The starting design was a 116-residue nanobody directed at a PadR-family transcriptional regulator from Actinomycetes.

Target sequence: MTGARDPQLLKGVLPMLTLAVLARGESYGYQLVTVLRGAGLEDLSTGTLYPVLARLEREDLLTSHLVASPSGPARRYYRASAAGLRTLAERRRAWADLVGTVTRVLDTPPADTTTAPPPAGAGPSRPAEDPS

Starting nanobody sequence: EVQLVESGGGLVQPGRSLTLSCAASGFTASIDIMGWYRQAPGKQRELVAAIDDRGTEYADSVKGRFTISRDNAKNSIYLQMNSLRPEDTALYYCAALTGEDMGEYWGQGTQVTVSS

Predicted complex (target, then binder):
Amino acid sequence: MTGARDPQLLKGVLPMLTLAVLARGESYGYQLVTVLRGAGLEDLSTGTLYPVLARLEREDLLTSHLVASPSGPARRYYRASAAGLRTLAERRRAWADLVGTVTRVLDTPPADTTTAPPPAGAGPSRPAEDPS
Amino acid sequence: EVQLVESGGGLVQPGRSLTLSCAASGFTASIDIMGWYRQAPGKQRELVAAIDDRGTEYADSVKGRFTISRDNAKNSIYLQMNSLRPEDTALYYCAALTGEDMGEYWGQGTQVTVSS
Repeated sequence: MTGARDPQLLKGVLPMLTLAVLARGESYGYQLVTVLRGAGLEDLSTGTLYPVLARLEREDLLTSHLVASPSGPARRYYRASAAGLRTLAERRRAWADLVGTVTRVLDTPPADTTTAPPPAGAGPSRPAEDPS
Repeated sequence: EVQLVESGGGLVQPGRSLTLSCAASGFTASIDIMGWYRQAPGKQRELVAAIDDRGTEYADSVKGRFTISRDNAKNSIYLQMNSLRPEDTALYYCAALTGEDMGEYWGQGTQVTVSS
């Protein structure tokens, strides 16, 4: 059974997540795939991530270069640019606001067919009895 | 069988030029990065030059003297080494990195000796 992850939702957040990982340090492409898989994006592929890296680099939100490795062949490492870090900060704030809005909408119950008497002089609200 | 085969090494006088070649064969995954590395006796192996679809990188000690190039149709890379110095004496290896499985592949090396 696939997880609850929607590809369109992933497409919308993947650039932000990529910048967030790169804000912690330089990384190469397959290492980024591995980190994001370990964070819960188990089905993430290089075919999905590498176009995101290319777009972010074209937009100057990250840079890359070939780096010698003491233990193996050179790899292309990516890093967030100053503009990338500013964009990350903006997107983190926008995400928090969106999460708040989405939560409020989803936590509003459907039109309620259960009849409850109007509260007459009632005290504070009771906790919801059905957390589903 | 996956192979990287270097050629073009030899003994040359200082100030002369050599061209190294590396042919890759037997790869089923696409090759993302290829490069030249060298190891002098008693030293660690070091990058000389690397190339991918986005650009090239050179060790500082060879910038302006060495040029890497790639022929994708032949799955080959080349190293044009100009103005050779005795400190360029080393065993030169070709290496390839594939993207899908992060496979690292190395050739057997070709000796370059720069001496009077």

Residues are numbered sequentially along each chain, with no antibody scheme. All structures and shifts in binding described here were computed, not measured.

The nanobody sat across two strands of the target and the loop between them. Its framework residues Tyr37, Leu47 and Trp106 cradled that loop, from target Ala68 to Ala74, while its Ile33, Asp52 and Glu57 gathered around target Leu66. Salt bridges joined binder Asp52 to target Arg76, binder Arg54 to target Glu57, and binder Glu104 to target Arg75. In the binder's CDR3 loop, Leu97 rested against target Arg75 and Met102 against target Tyr30.

## Round 1: R54L+E104V

The predicted effect of R54L+E104V on binding, judged against the starting design, was a large reduction. Binder Arg54, in CDR2, had paired with target Glu57, and binder Glu104, in CDR3, with target Arg75. Neither leucine nor valine can form a salt bridge, and the variant could not be placed reliably on the target. Either loss may have been responsible, and both changes were dropped.

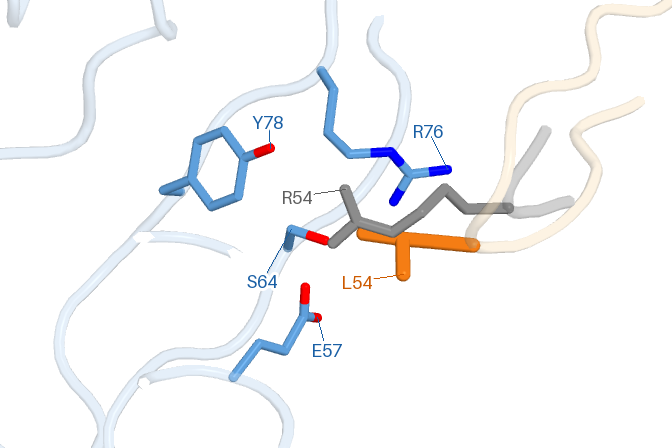
R54L beside target Glu57, Arg76 and Tyr78, with the old side chain gray, the new one orange and target residues blue. Here and below, any dashes link polar atoms that lie close in one sampled model; the discussion ignores those that don't recur across predictions.

## Round 2: G55F+E57D

Predicted binding after G55F+E57D was much weaker, so the starting design stayed. In CDR2, Gly55 had grazed target Leu66 and Arg76, and the binder's own Glu57 had leaned on that leucine. No dependable binding geometry emerged afterward. A phenyl ring may have crowded the turn, or the shorter aspartate may have fallen short of the leucine.

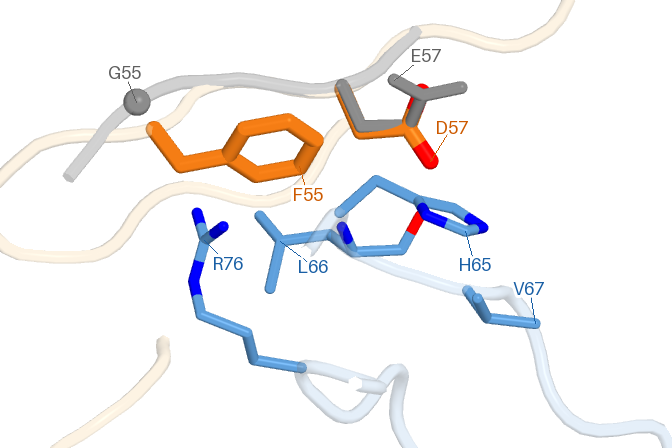
G55F+E57D superposed on the earlier pose, near target Leu66 and Arg76.

## Round 3: E100L+M102V

Introduced into the starting design, E100L+M102V tightened predicted binding, and the variant became the best design so far. Binder Glu100 had only brushed target Tyr30. Leu100 lay against target Gly29, Thr46, Tyr50 and Leu53, and its backbone hydrogen-bonded to that of Tyr30. Binder Val102 kept the methionine's contact with target Tyr30 and added Thr46. Aliphatic side chains plausibly suited these rings and methyl groups, although the gain could not be assigned to either change alone.

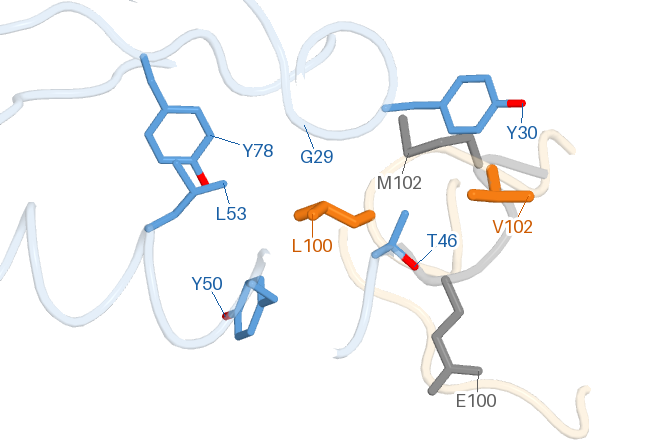
E100L+M102V, with the old binder superposed on the new pose, near target Tyr30, Thr46, Tyr50 and Leu53.

## Round 4: D53I+R54Y

Modeling suggested that, upon D53I+R54Y, the binder lost affinity relative to the best design so far, and the pair was discarded. Binder position 53 made only glancing contact with target Tyr50, whether as aspartate or isoleucine. Binder Tyr54 still lay on target Arg76 and removed the closeness of two positive charges, but it gave up the salt bridge to target Glu57. That bridge may have been worth more than the repulsion cost.

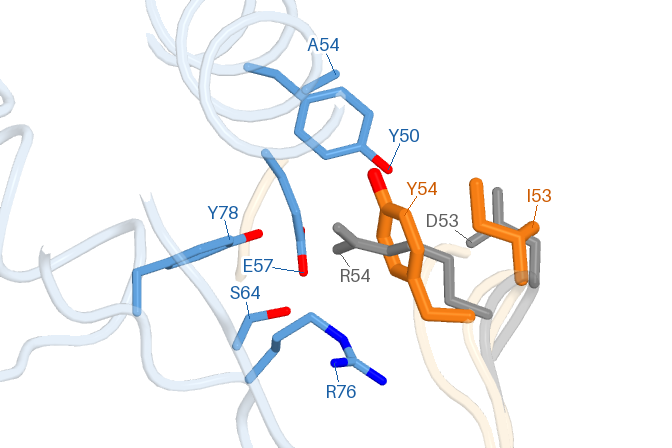
D53I+R54Y near target Tyr50, Glu57 and Arg76.

## Round 5: I33V+G99Y

Judged against the best design so far, the computed effect of I33V+G99Y was a steep fall in binding, and neither change was kept. Ile33, in CDR1, had touched both Leu66 and Arg75 of the target, and the backbone of binder Gly99 had hydrogen-bonded to target Thr46. The variant had no trustworthy placement. Valine may have been too short to span the two strands, or tyrosine may have disturbed a CDR3 shape that depended on glycine's flexibility.

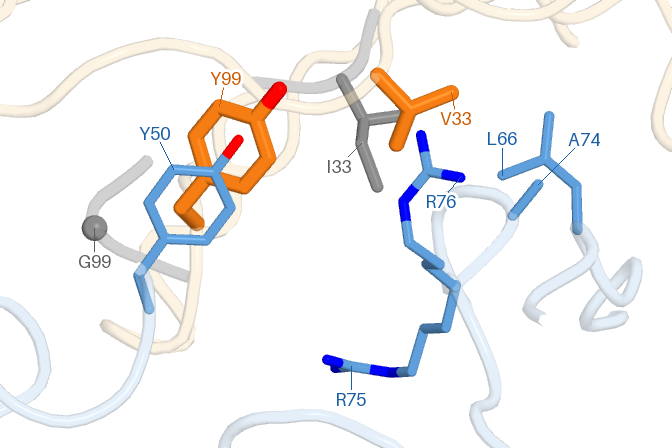
I33V+G99Y with target Tyr50, Leu66 and Arg75.

## Round 6: D52L

Binding after D52L was predicted to be greatly reduced, and the aspartate was retained. Binder Asp52 had rested on target Leu66 while forming a salt bridge with target Arg76. With leucine, no convincing complex was found. Because leucine has a similar branched shape but no charge, this single change pointed to the carboxylate as the important feature.

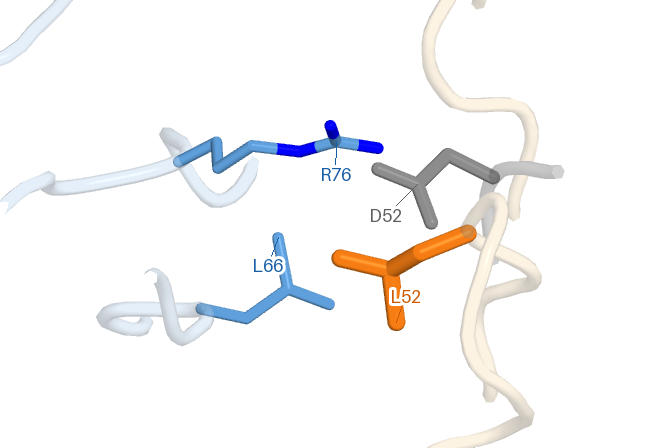
D52L beside target Leu66 and Arg76.

## Round 7: I33L+R54T

Built into the best design so far, I33L+R54T sharply loosened modeled binding and was set aside. Threonine at binder position 54 could not reproduce arginine's salt bridge to target Glu57. Leucine at position 33 moved the branch point of a side chain that had fitted against target Leu66 and Arg75. The variant's position on the target was too uncertain to show which mattered more.

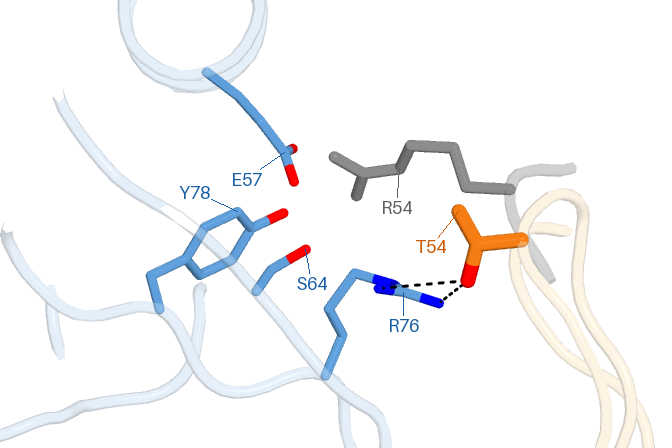
R54T near target Glu57, Arg76 and Tyr78.

## Round 8: I51L

Modeling suggested that the binder retained about the same affinity upon I51L. Both side chains at this CDR2 position merely skimmed target Leu66, so the exchange of isomers probably had little to gain or lose at the interface. The best design so far kept Ile51.

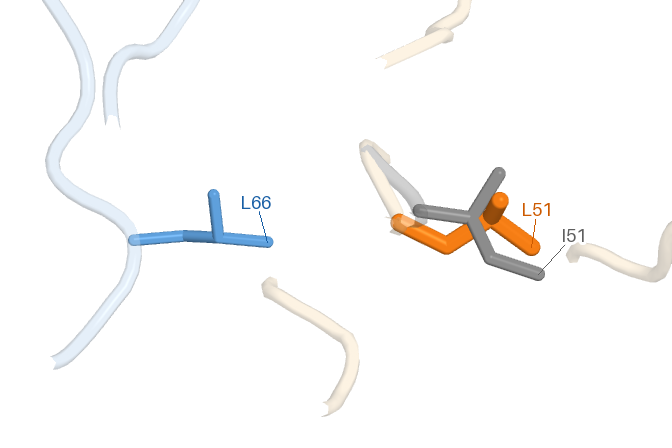
I51L beside target Leu66.

## Round 9: G55Y+L100H

The predicted effect of G55Y+L100H was a reduction in binding, and the pair was not carried forward. Binder Tyr55 reached target Arg76 and hydrogen-bonded to target Glu57. Binder His100 stayed against target Thr46 and Tyr50, with a backbone hydrogen bond to the latter, but lost leucine's contacts with Gly29, Tyr30 and Leu53.

Elsewhere, binder Asp53 gained a salt bridge to target Arg76, and binder Asp101 traded its packing against target Arg75 for hydrogen bonds to that residue and Tyr50. New polar contacts must repay the cost of shedding water, and these may not have offset the lost packing or the loss of a flexible glycine.

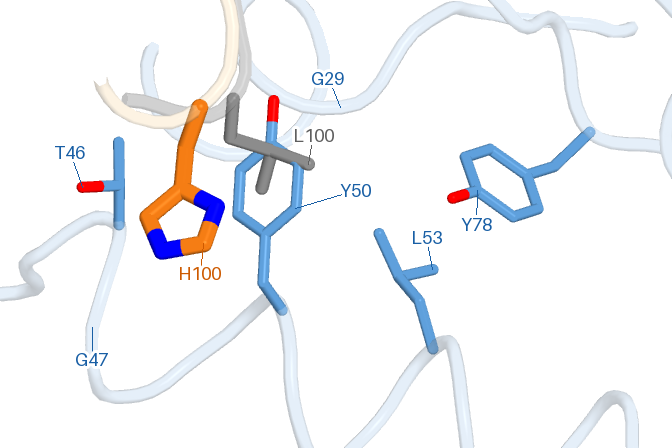
L100H among target Gly29, Thr46, Tyr50 and Leu53.

## Round 10: D101W+V102S

Computed binding after D101W+V102S was far weaker, leaving the best design so far in place. Binder Asp101 had lain against target Tyr28 and Arg75 and hydrogen-bonded to the backbone of Gly29, while binder Val102 had covered target Tyr30 and Thr46. The variant settled into no clear arrangement. A bulky indole replacing the carboxylate, or a small hydroxyl replacing valine's packing surface, could have unseated CDR3.

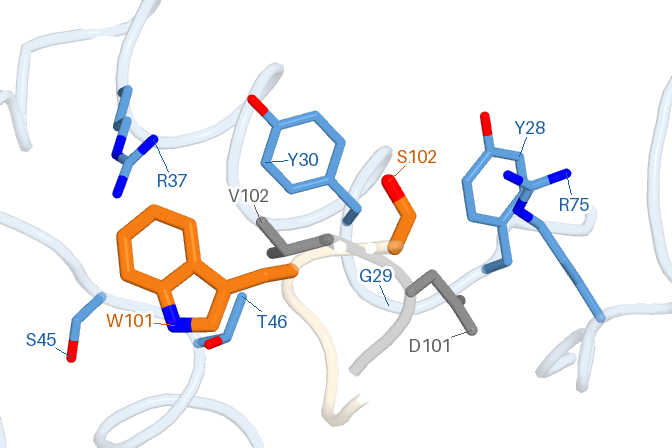
D101W+V102S superposed on the earlier pose, near target Tyr28, Tyr30, Thr46 and Arg75.

## Round 11: D52L+L97I

Placed in the best design so far, D52L+L97I greatly weakened predicted binding and was rejected. The binder again lost the charge that paired with target Arg76, and again could not be positioned reliably. Binder Leu97 had contacted target Pro73 and Arg75, but since D52L alone had caused a large loss, little could be learned about isoleucine there.

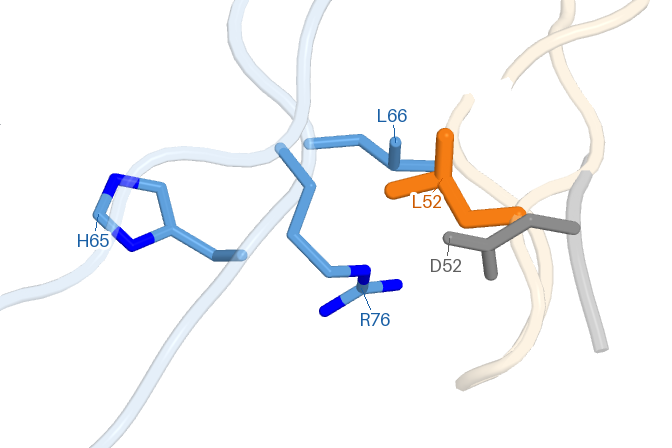
D52L superposed on the earlier pose, near target His65, Leu66 and Arg76.

## Round 12: V102D

Modeling suggested that, upon V102D, the binder gained affinity, and this became the best design so far. Binder Asp102 remained against target Tyr30, let go of Thr46 and formed a salt bridge with Arg75, which already paired with binder Glu104. A further acidic partner for that arginine was the likeliest source of the gain.

The surrounding loop adjusted as well. Binder Gly99 and Leu100 gained backbone hydrogen bonds to target Tyr50 and Thr46, respectively, while binder Leu97 drew away from target Pro73 and binder Asp101 from target Arg75.

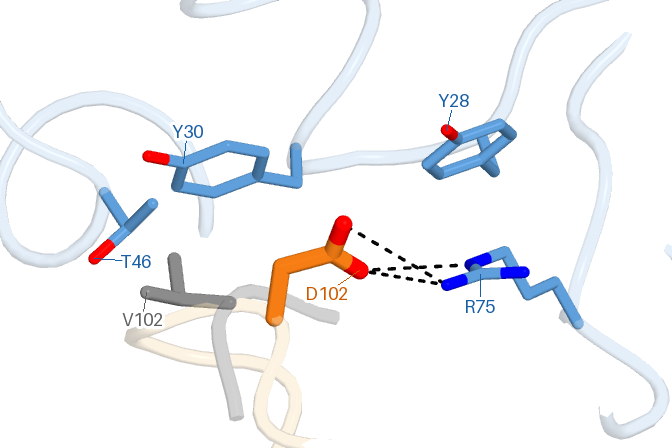
V102D with target Tyr30, Thr46 and Arg75.

## Round 13: D101N+D102W

Against this new benchmark, the predicted effect of D101N+D102W was a large reduction in binding, so both aspartates stayed. Binder Trp102 spread over target Tyr30, Val33 and Thr46. Binder Asn101 met target Tyr28 and Arg75, whereas the aspartate had only grazed Tyr30. However, the salt bridge from position 102 disappeared, along with the recently gained backbone hydrogen bonds and the contact of binder Leu97 with target Arg75. Broader packing apparently could not make up for removing two negative charges near that arginine.

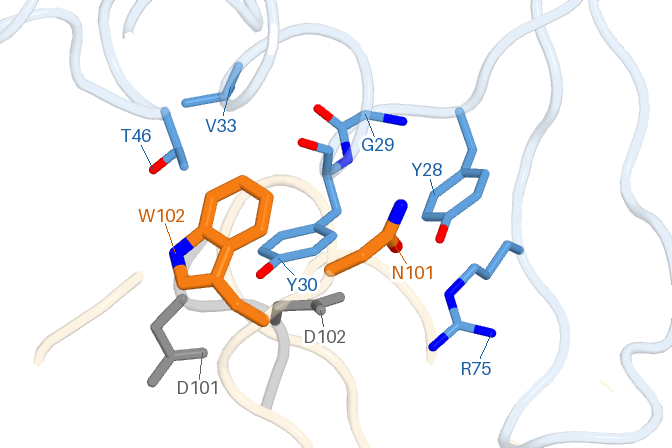
D101N+D102W near target Tyr28, Tyr30, Val33 and Arg75.

## Round 14: I33L+D101N

Binding after I33L+D101N was expected to be much poorer, and the pair was dropped. Binder Leu33 held target Leu66 but no longer reached Arg75, and binder Asp52 slipped off Leu66. Binder Asn101 again met target Tyr28 and Arg75. CDR3 lost its backbone hydrogen bonds to target Thr46 and Tyr50 while regaining contacts with Gly29, Tyr30 and Pro73. Altered branching and lost charge were both plausible causes, as neither change was tested alone.

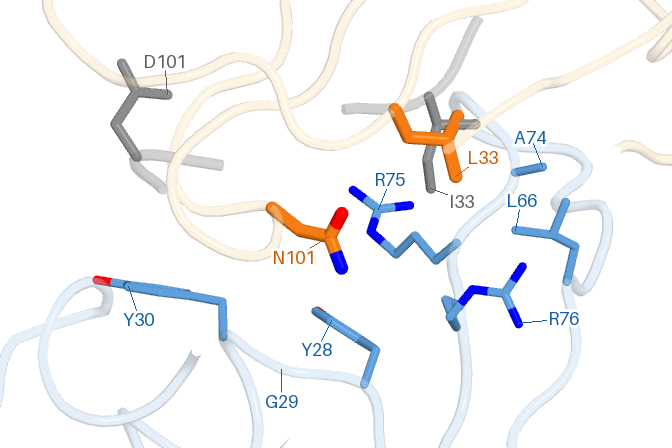
I33L+D101N with target Tyr28, Leu66 and Arg75.

## Round 15: G99E

Introduced into the best design so far, G99E loosened predicted binding and was not kept. Binder Glu99 lay against target Tyr50 in place of glycine's backbone hydrogen bond. Binder Leu100 exchanged its bond to target Thr46 for contacts with Gly29 and Tyr30, and binder Asp102 lost both its packing with Tyr30 and its salt bridge to target Arg75. Adding a side chain seemed to reshape the loop, with a cost paid three residues away.

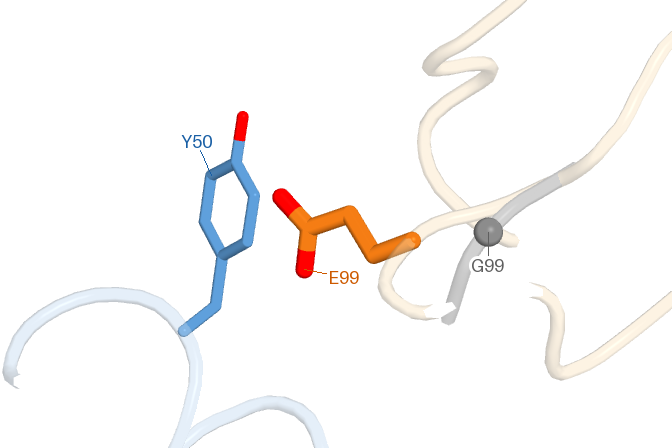
G99E beside target Tyr50.

## Round 16: D52Q+G55Y

Modeling indicated that the binder lost much of its affinity upon D52Q+G55Y, and both changes were discarded. Glutamine at binder position 52 could offer hydrogen bonds but no counter-charge to target Arg76, and tyrosine added bulk where binder Gly55 had skirted target Leu66 and Arg76. No well-defined complex resulted. This agreed with a need for Asp52, though the tyrosine may have contributed.

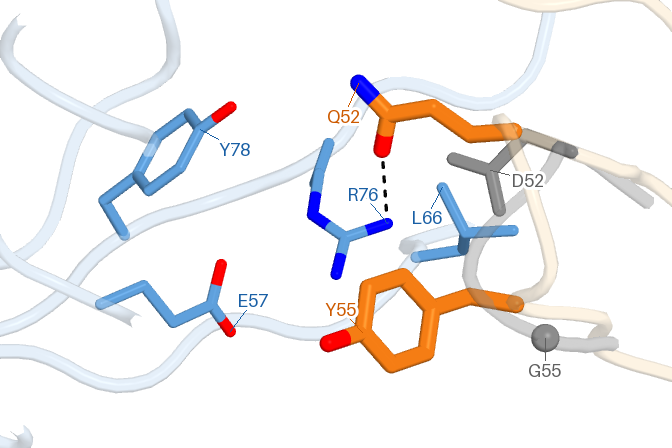
D52Q+G55Y near target Glu57, Leu66 and Arg76.

## Round 17: T98V+L100E

The predicted effect of T98V+L100E on binding was an improvement, and the variant became the best design so far. Binder position 98 made no lasting contact with the target as either threonine or valine. Position 100, restored to its original glutamate, only brushed target Tyr30, Thr46 and Tyr50, giving up leucine's packing and backbone hydrogen bond. The contacts did not explain the gain, but Leu100 was evidently dispensable in this setting.

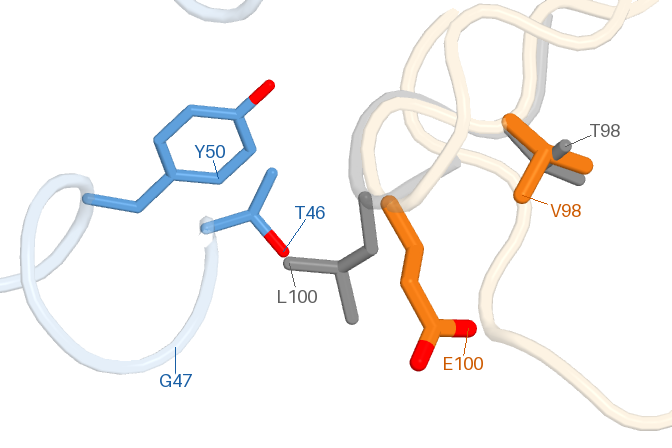
T98V+L100E near target Thr46, Gly47 and Tyr50.

## Round 18: G55H

Predicted binding after G55H was sharply reduced, and glycine was retained. Binder His55 made only light contact with target Glu57, Ser64 and Leu66. Around it, binder Asp52 left target Leu66, and packing against target Arg76 passed from binder Arg54 to Ile33 and Asp52. The ring appeared to disturb the seating of CDR2 while supplying little of its own.

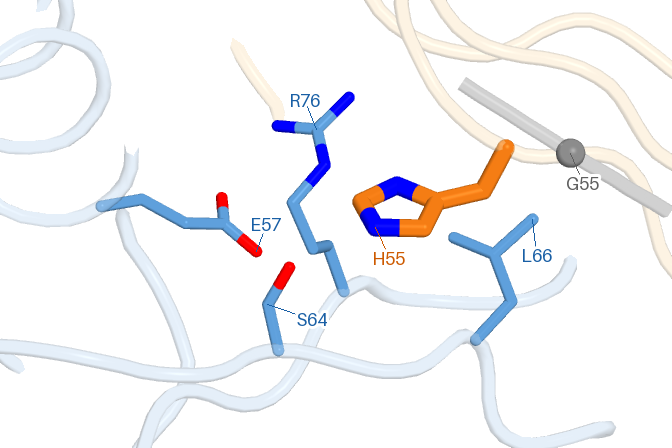
G55H with target Glu57, Ser64, Leu66 and Arg76.

## The resulting design

The best design overall came from round 17: EVQLVESGGGLVQPGRSLTLSCAASGFTASIDIMGWYRQAPGKQRELVAAIDDRGTEYADSVKGRFTISRDNAKNSIYLQMNSLRPEDTALYYCAALVGEDDGEYWGQGTQVTVSS

It differed from the start only by T98V+M102D, since position 100 had returned to glutamate. Its predicted binding was far better than that of the starting design, although confidence in the modeled interface was moderate.

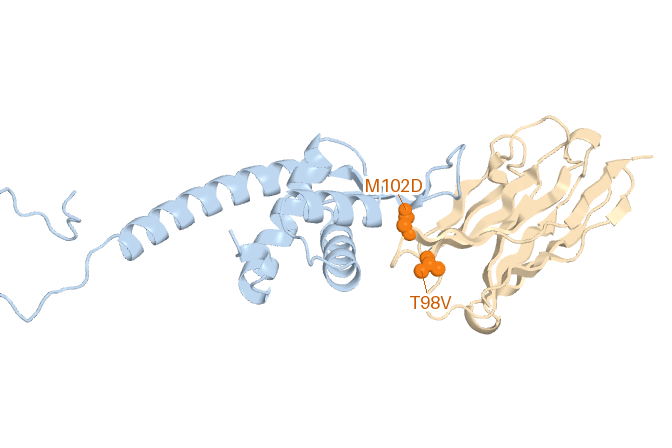
The whole final complex, with the target pale blue, the binder pale orange and side chains that differ from the start as orange spheres.

## What the predictions favored

The predictions favored a binder that matched the target's charges. Target Arg75 was best served by acidic residues at binder positions 102 and 104, target Arg76 by binder Asp52, and target Glu57 by binder Arg54, which in the final model also hydrogen-bonded to target Tyr78. Single changes supported the aspartates at 52 and 102, whereas the evidence for Arg54 and Glu104 came only from paired changes.

Around these charges, the favored design kept aliphatic packing from Ile33 on target Leu66 and Arg75, and from Leu97 on Arg75. Its Tyr37, Leu47 and Trp106 held the target loop around Pro73 with aromatic and nonpolar surfaces, though they were never varied. Glycine was preferred at binder positions 55 and 99, probably because it let neighboring residues reach their partners.

The changes to avoid were those that neutralized a salt bridge or put a bulky side chain on either glycine. Replacing binder Ile33 or Asp101 also fared poorly, though always alongside another change. On this surface, added contacts alone were a poor guide to predicted binding, which more often followed well-placed charge pairs and the loop shapes that supported them.